Engineer: What surface does this 73-residue minibinder cover on protein yeeZ from Cytophagales?

The target is: MMNTSKRTCSLIGLGWLGLPLAERLLTLGYRVSGSTTTPDKVATLRHKGIHAIELRLSPAPEGDLPTLLDTDVLVVNVPPRAGQFGDQYHPEQMRLLAEAVRGSRIQHIIYVSSTSVYPELSRDVYEEDVQSPAQSAAPALATAEQYWLALAPERAVTVVRCAGLMGGSRIPGKYVAGRTVESGTLPVNYLHQVDAVGLLSAVIEQGLAGTFNAVAPQHPTREAVYRQSCAAFGYAEPTFVTPDKPLPFKRINGDRLTQATAYRFVYPDPLSFPYQP

The starting binder is: MSEHLRLYLYMNAGATRAELIAFLQKNLAYRARVMARRARFGGPDDDIDGFSSDEDFDQDDRESQALIDALRA

Structure prediction before any mutation:
Amino acid sequence: MMNTSKRTCSLIGLGWLGLPLAERLLTLGYRVSGSTTTPDKVATLRHKGIHAIELRLSPAPEGDLPTLLDTDVLVVNVPPRAGQFGDQYHPEQMRLLAEAVRGSRIQHIIYVSSTSVYPELSRDVYEEDVQSPAQSAAPALATAEQYWLALAPERAVTVVRCAGLMGGSRIPGKYVAGRTVESGTLPVNYLHQVDAVGLLSAVIEQGLAGTFNAVAPQHPTREAVYRQSCAAFGYAEPTFVTPDKPLPFKRINGDRLTQATAYRFVYPDPLSFPYQP
Amino acid sequence: MSEHLRLYLYMNAGATRAELIAFLQKNLAYRARVMARRARFGGPDDDIDGFSSDEDFDQDDRESQALIDALRA
Repeated sequence: MMNTSKRTCSLIGLGWLGLPLAERLLTLGYRVSGSTTTPDKVATLRHKGIHAIELRLSPAPEGDLPTLLDTDVLVVNVPPRAGQFGDQYHPEQMRLLAEAVRGSRIQHIIYVSSTSVYPELSRDVYEEDVQSPAQSAAPALATAEQYWLALAPERAVTVVRCAGLMGGSRIPGKYVAGRTVESGTLPVNYLHQVDAVGLLSAVIEQGLAGTFNAVAPQHPTREAVYRQSCAAFGYAEPTFVTPDKPLPFKRINGDRLTQATAYRFVYPDPLSFPYQP
Repeated sequence: MSEHLRLYLYMNAGATRAELIAFLQKNLAYRARVMARRARFGGPDDDIDGFSSDEDFDQDDRESQALIDALRA
């Protein structure tokens, strides 16, 4: 039976990933609200059909949070910015936001997390490899995940651990240009922007709950990816050297999400990712 | 006034000068660890800070140090 009810979705964070996700949800028939810290963007976003609301998490929410939380689905896509504010800032933002969400009508929460929670176990890595901050290479991010998971099962909660997001101006060769690199033989764990949007859209459409890795199924070597993107876009080729000791690595397995959603990757191979420099 | 300075002062309202200095020093140490890891691995691959460049971190270090110096004066 087709559901004819129009669903609403709010996104906290309309950045590099959030904006294209919002645009995709509009094409799927959602009414979309989204947060921005930039008042100048409100009119532009509203012209696109997004109900833009000024909100800042400092770390407590400042702005019209009640309007953003009057929604069926909430996507939380807030960059941690640990380099600027230390690693405890983001968990505090999430603790305060999750408390505000507890009293809301929201039926489904999607928290965009990262595969940086996983230590380099030198094997395939699955969602069960980090179930607590104590098991994590990024305990603060794992703590942030737990604040959201504590809102289940009264409502559906999804944690999506995205691998290294690539596409647009995020080009691997750009970040390694001219460097000496010891990690050339290690596999990449990447996800193209198109497939990140596609997987998140599938999660939202299906009301899927749980913790999932989101990663392209192919894992070419870092050397192969870096050489290709440097050659394609004119970045200085890195120098690859053999480390004194074998480097630990991880190979993120994403089969759980793919199988649960039946999602078909547009870009399953990082060697075939398109970019717009 | 830079956005970083504004956020530091807002976030740390009511903190002592010593607490603010310690906070800024922890951030300097964090960025040094991330940059050392990037040098070894060649890039920010699945870094939780996304693709903040080493140059972005250098600017953050300069701002943090300037704030430390001002708080000590």

Analyst: It covers the target's stretch from Pro80 to Phe85 and reaches across to Tyr175, Tyr190 and the basic Arg222 and Lys250. All structures and binding effects here are computed estimates that no experiment has checked.

Engineer: What does tryptophan in place of Asp60 do? That aspartate, in the binder's third helix, only grazes target Gly83 and Gln84.

Analyst: Predicted affinity increases greatly, and the swap is kept. Tryptophan rests against both residues. Glycine leaves the target's backbone exposed, which probably suits a broad, flat ring.

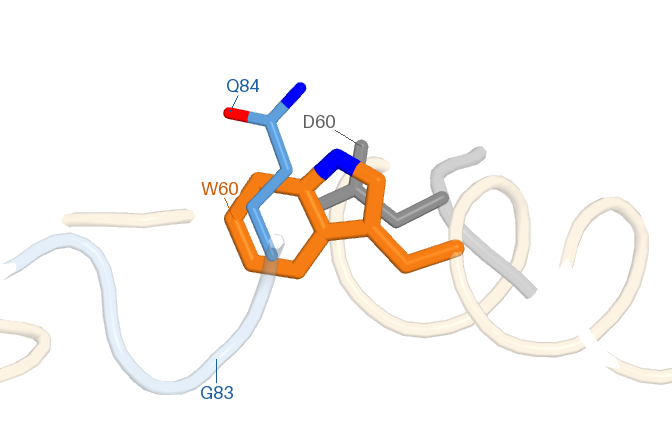
Tryptophan in place of Asp60 is shown with target Gly83 and Gln84, the old side chain in gray, the new in orange and target residues in blue. In every panel, a dashed line is a polar contact in that particular model; only those that persist from model to model count as bonds in the text.

Engineer: And glutamate in place of Arg38, a second-helix residue that just brushes target Arg179?

Analyst: It is predicted to impair binding severely. No reliable bound arrangement emerges, so repulsion from Arg179 is only a possible explanation.

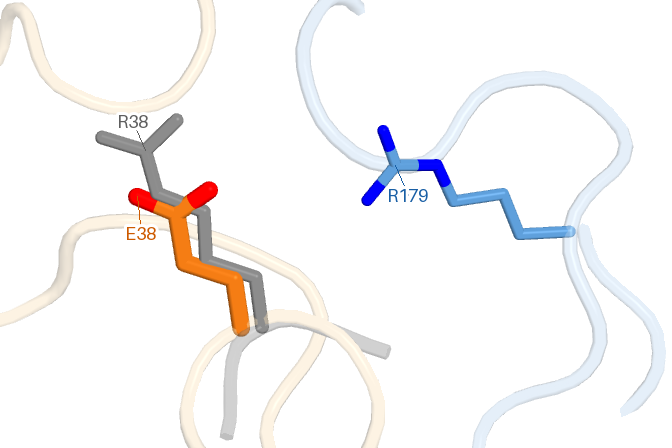
Glutamate in place of Arg38 appears with target Arg179.

Engineer: What about the shorter aspartate in place of Arg38, by that same target arginine?

Analyst: This variant is far inferior by the score to the best design so far, and its placement is also uncertain. Both acids reverse the charge near a basic target residue, which may be the trouble. Arg38 stays.

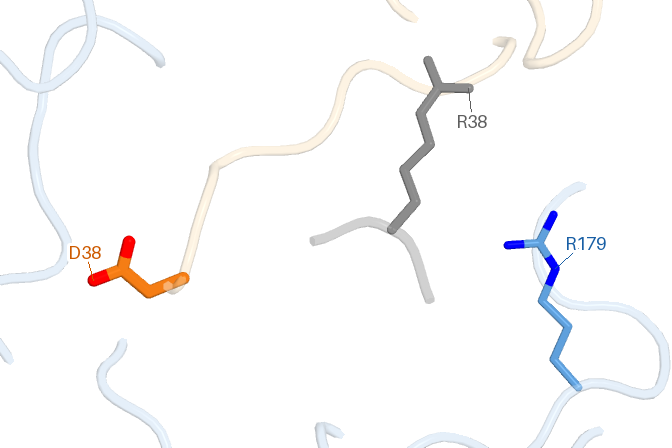
Aspartate in place of Arg38 is overlaid on the earlier design's pose, with target Arg179.

Engineer: Binder Arg31, in the second helix, lies against target Gly83 and hydrogen-bonds to its backbone. How does methionine in place of Arg31 fare?

Analyst: Predicted affinity decreases sharply. Methionine still touches Gly83 but cannot supply that bond, a likely cause. Binder Asp46 also loses its bond to the backbone of target Ser116, and new bonds elsewhere apparently don't compensate.

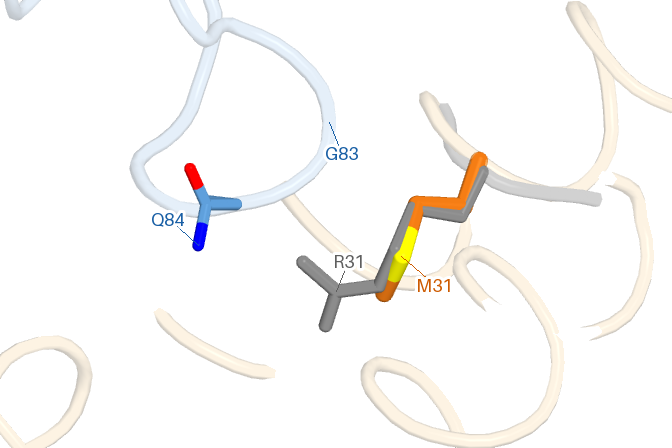
Methionine in place of Arg31 is drawn with target Gly83 and Gln84.

Engineer: On the same helix, what about phenylalanine in place of Arg37, which forms a salt bridge with target Glu120?

Analyst: That is computed to be unfavorable. The ring finds no lasting partner on the target. Nearby contacts shift too, but the lost charge pair is the simplest explanation.

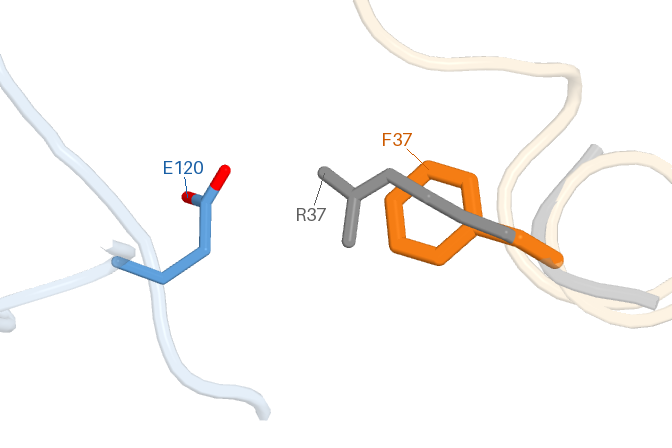
Phenylalanine in place of Arg37 is shown with target Glu120.

Engineer: Binder Trp60 now covers target Gly83 and Gln84. What happens with glutamine in place of Trp60?

Analyst: It is predicted to impair binding, so tryptophan remains. Glutamine reaches only Gln84. Like the original aspartate, it probably offers too little surface to cover this patch.

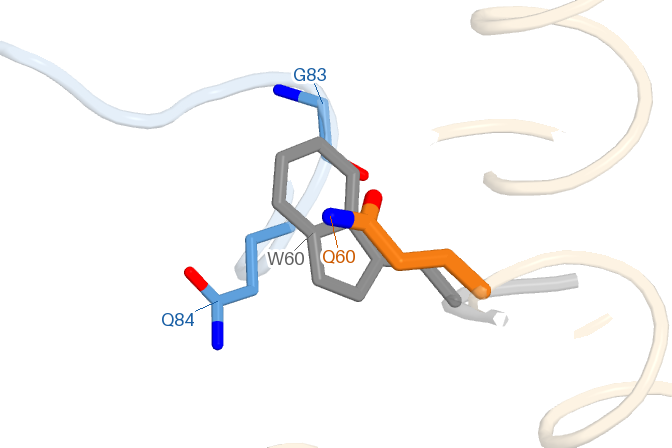
Glutamine in place of Trp60 appears with target Gly83 and Gln84.

Engineer: Take isoleucine in place of Leu7 together with proline in place of Gly43. The first-helix leucine contacts target Ser58, Phe85 and Tyr89, while the loop glycine skims target Val176, Arg222 and Tyr226.

Analyst: The pair is predicted to improve binding greatly, and both swaps carry forward. Isoleucine keeps the same partners. Proline leans on target Tyr175, taking over from binder Pro44, and its backbone hydrogen-bonds to target Arg222. Binder His4 also gains a bond to target Gln84. Proline may stiffen the loop in a useful shape, but neither swap can be credited alone.

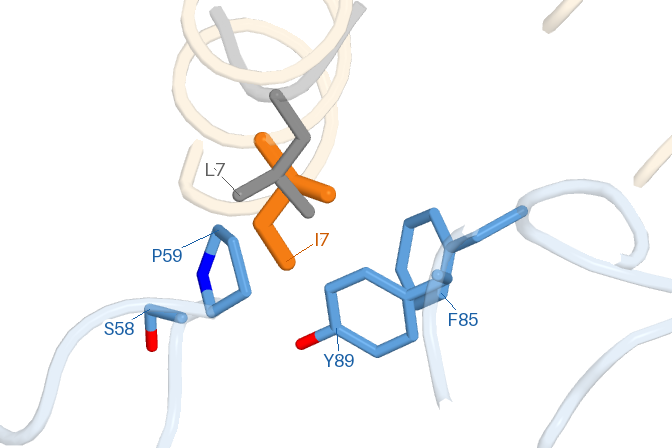
Isoleucine in place of Leu7 is drawn with target Ser58, Pro59, Phe85 and Tyr89.

Engineer: How about arginine in place of Tyr10, which sits in the first helix against target Pro59?

Analyst: Predicted affinity is essentially unchanged, and tyrosine stays. Arginine keeps that contact, hydrogen-bonds to target Ser58 and pairs with target Glu62, while binder Pro43 loses its bond to target Arg222. That loss, or the cost of stripping water from charged groups, may cancel the gains.

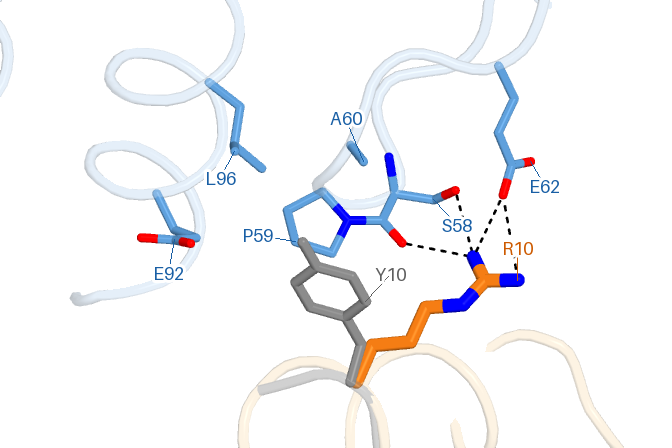
Arginine in place of Tyr10 is shown with target residues including Ser58, Pro59 and Glu62.

Engineer: Next door, binder Met11 touches target Pro59, Gln88, Tyr89 and Glu92. What does phenylalanine in place of Met11 do?

Analyst: The variant is inferior by the score. The ring keeps those partners except Pro59, and binder Ile7 loses touch with target Ser58. Flexible methionine perhaps follows this surface better than a rigid ring.

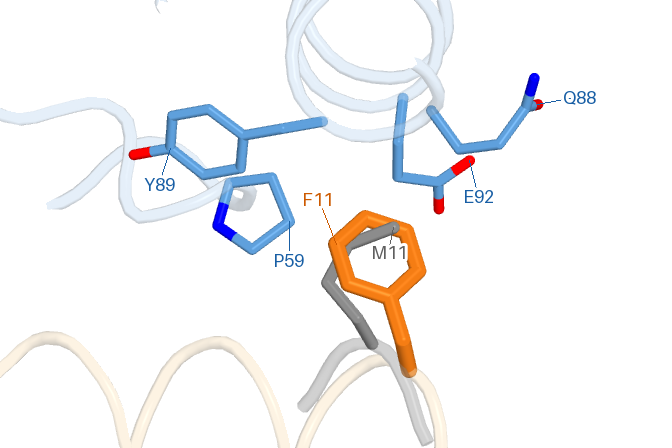
Phenylalanine in place of Met11 appears with target Pro59, Gln88, Tyr89 and Glu92.

Engineer: Consider phenylalanine in place of both Tyr10 and Pro43. The tyrosine meets target Pro59, and the proline meets target Tyr175 and Arg222.

Analyst: Together they are computed to be unfavorable. Those contacts survive, with binder Phe10 adding target Ala60 and binder Phe43 adding a backbone bond to target Tyr226. However, binder Phe41 and Ile48 lose target Glu182 and Leu141, respectively. The loop may settle differently without proline, though the two effects can't be separated.

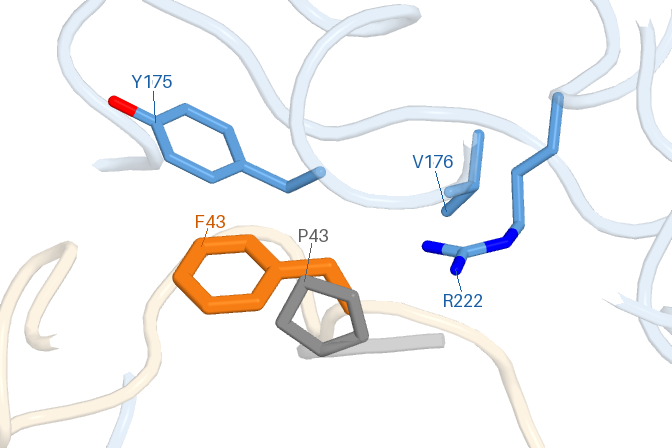
Phenylalanine in place of Pro43 is drawn with target Tyr175, Val176 and Arg222.

Engineer: In the binder's loop, Asp45 touches target Val188 and Tyr190, bonds to the backbone of target Asn189 and forms a salt bridge with target Arg222. What about glutamine in place of Asp45?

Analyst: Predicted affinity decreases. Glutamine lies against target Met166 and Tyr190 without the salt bridge or the hydrogen bond, and binder Pro43 loses its bond to Arg222. The negative charge probably helps organize this network.

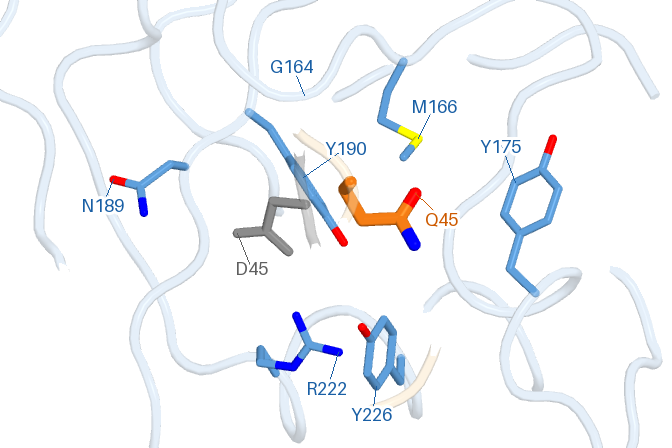
Glutamine in place of Asp45 is shown with target residues including Met166, Asn189, Tyr190 and Arg222.

Engineer: And tyrosine in place of Asp45, starting from those same aspartate contacts?

Analyst: It too is predicted to impair binding, so aspartate stays. Tyrosine touches target Met166, Pro172, Tyr175 and Tyr190 and bonds to the Pro172 backbone. As with glutamine, the salt bridge and binder Pro43's bond disappear, suggesting that extra packing doesn't replace them.

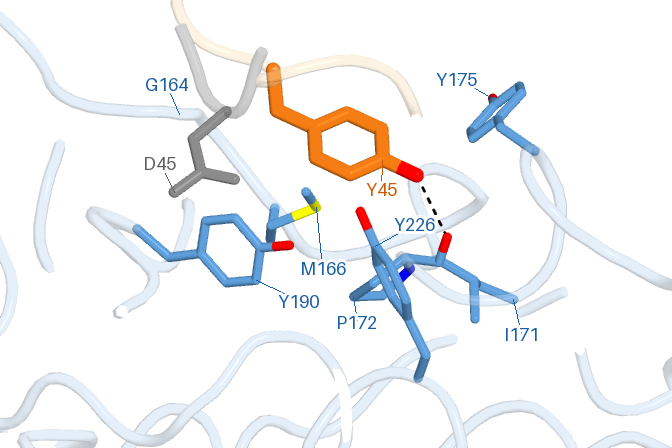
Tyrosine in place of Asp45 appears with target residues including Met166, Pro172, Tyr175 and Tyr190.

Engineer: In the best design so far, Arg31 rests on target Gly83 and bonds to the backbones of Gly83 and Gln84. How does glutamine in place of Arg31 compare?

Analyst: It is inferior by the score. Glutamine retains only the Gly83 bond, and binder Tyr30 loses contact with that glycine. Taken with methionine, this suggests the position needs arginine's reach as well as its hydrogen-bond donors.

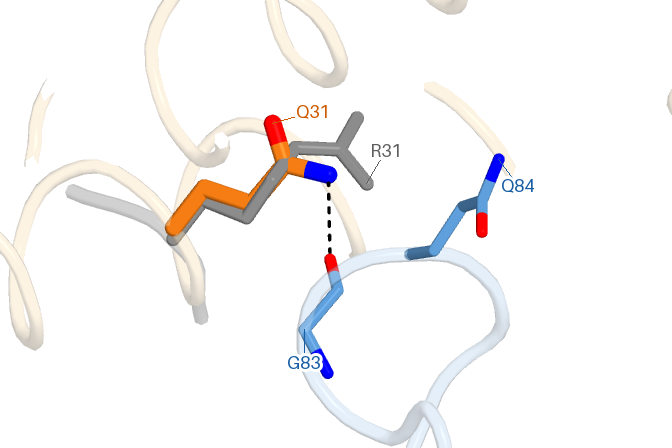
Glutamine in place of Arg31 is drawn with target Gly83 and Gln84.

Engineer: What about alanine in place of Ile7, with lysine in place of Asn27? The isoleucine contacts target Ser58, Phe85 and Tyr89, and the second-helix asparagine hardly reaches target Gln84, Phe85 and Gly86.

Analyst: The combination is computed to be unfavorable, and neither is kept. Lysine bonds to the backbones of target Gly83 and Gln84, but alanine loses Ser58, and binder Tyr8 lets go of target Gln84 and Phe85. Looser first-helix packing could be responsible, although neither swap is seen alone.

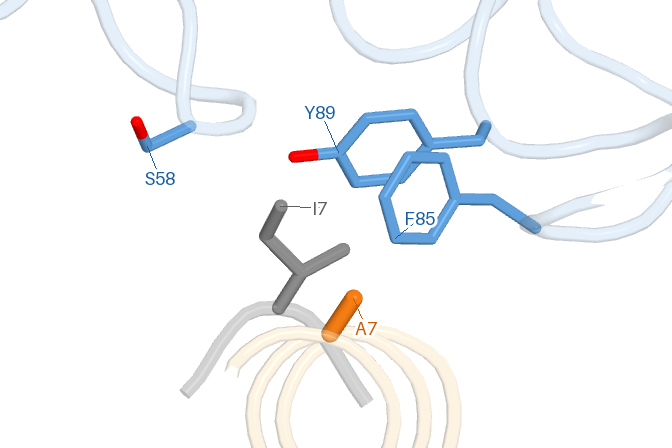
Alanine in place of Ile7 is shown with target Ser58, Phe85 and Tyr89.

Engineer: Binder Tyr8 lies against target Phe85 and bonds to the backbone of target Gln84. What does isoleucine in place of Tyr8 do?

Analyst: Predicted affinity increases, and the swap is kept. Isoleucine holds the Phe85 contact and gives up the bond. Binder His4 now bonds to that backbone instead of the Gln84 side chain, and binder Phe57 meets target Gly83, though some first-helix contacts lapse. A smaller nonpolar side chain may let its neighbors settle better.

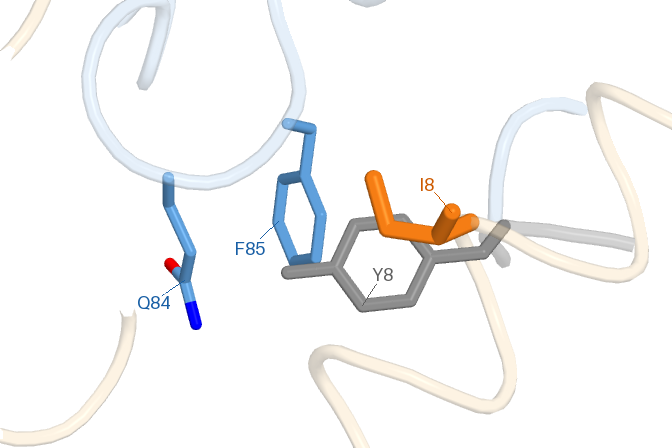
Isoleucine in place of Tyr8 appears with target Gln84 and Phe85.

Engineer: Which design ranks highest overall?

Analyst: The one carrying Ile7, Ile8, Pro43 and Trp60. It is far superior to the start by the score, and its interface is predicted with confidence.

Its sequence is: MSEHLRIILYMNAGATRAELIAFLQKNLAYRARVMARRARFGPPDDDIDGFSSDEDFDQWDRESQALIDALRA

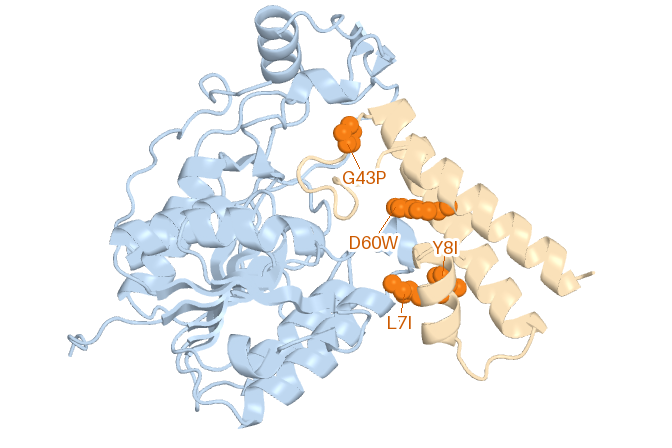
The whole final complex shows the target in pale blue, the binder in pale orange and side chains that differ from the start as orange spheres.

Engineer: So what does this target want from a binder?

Analyst: The predictions favor covering target Gly83 and Gln84 with a broad aromatic ring at binder position 60 and a long hydrogen-bond donor, arginine, at 31. Around target Phe85 and Tyr89, they favor branched nonpolar side chains at binder positions 7 and 8 and flexible methionine at 11. In the binder's loop, they favor aspartate at 45 facing target Arg222, and possibly proline at 43, whose support comes only from paired swaps.

They disfavor acids at binder position 38, giving up the salt bridges at 37 and 45, and trading those charge pairs for bulk, even when the larger side chain touches more of the target.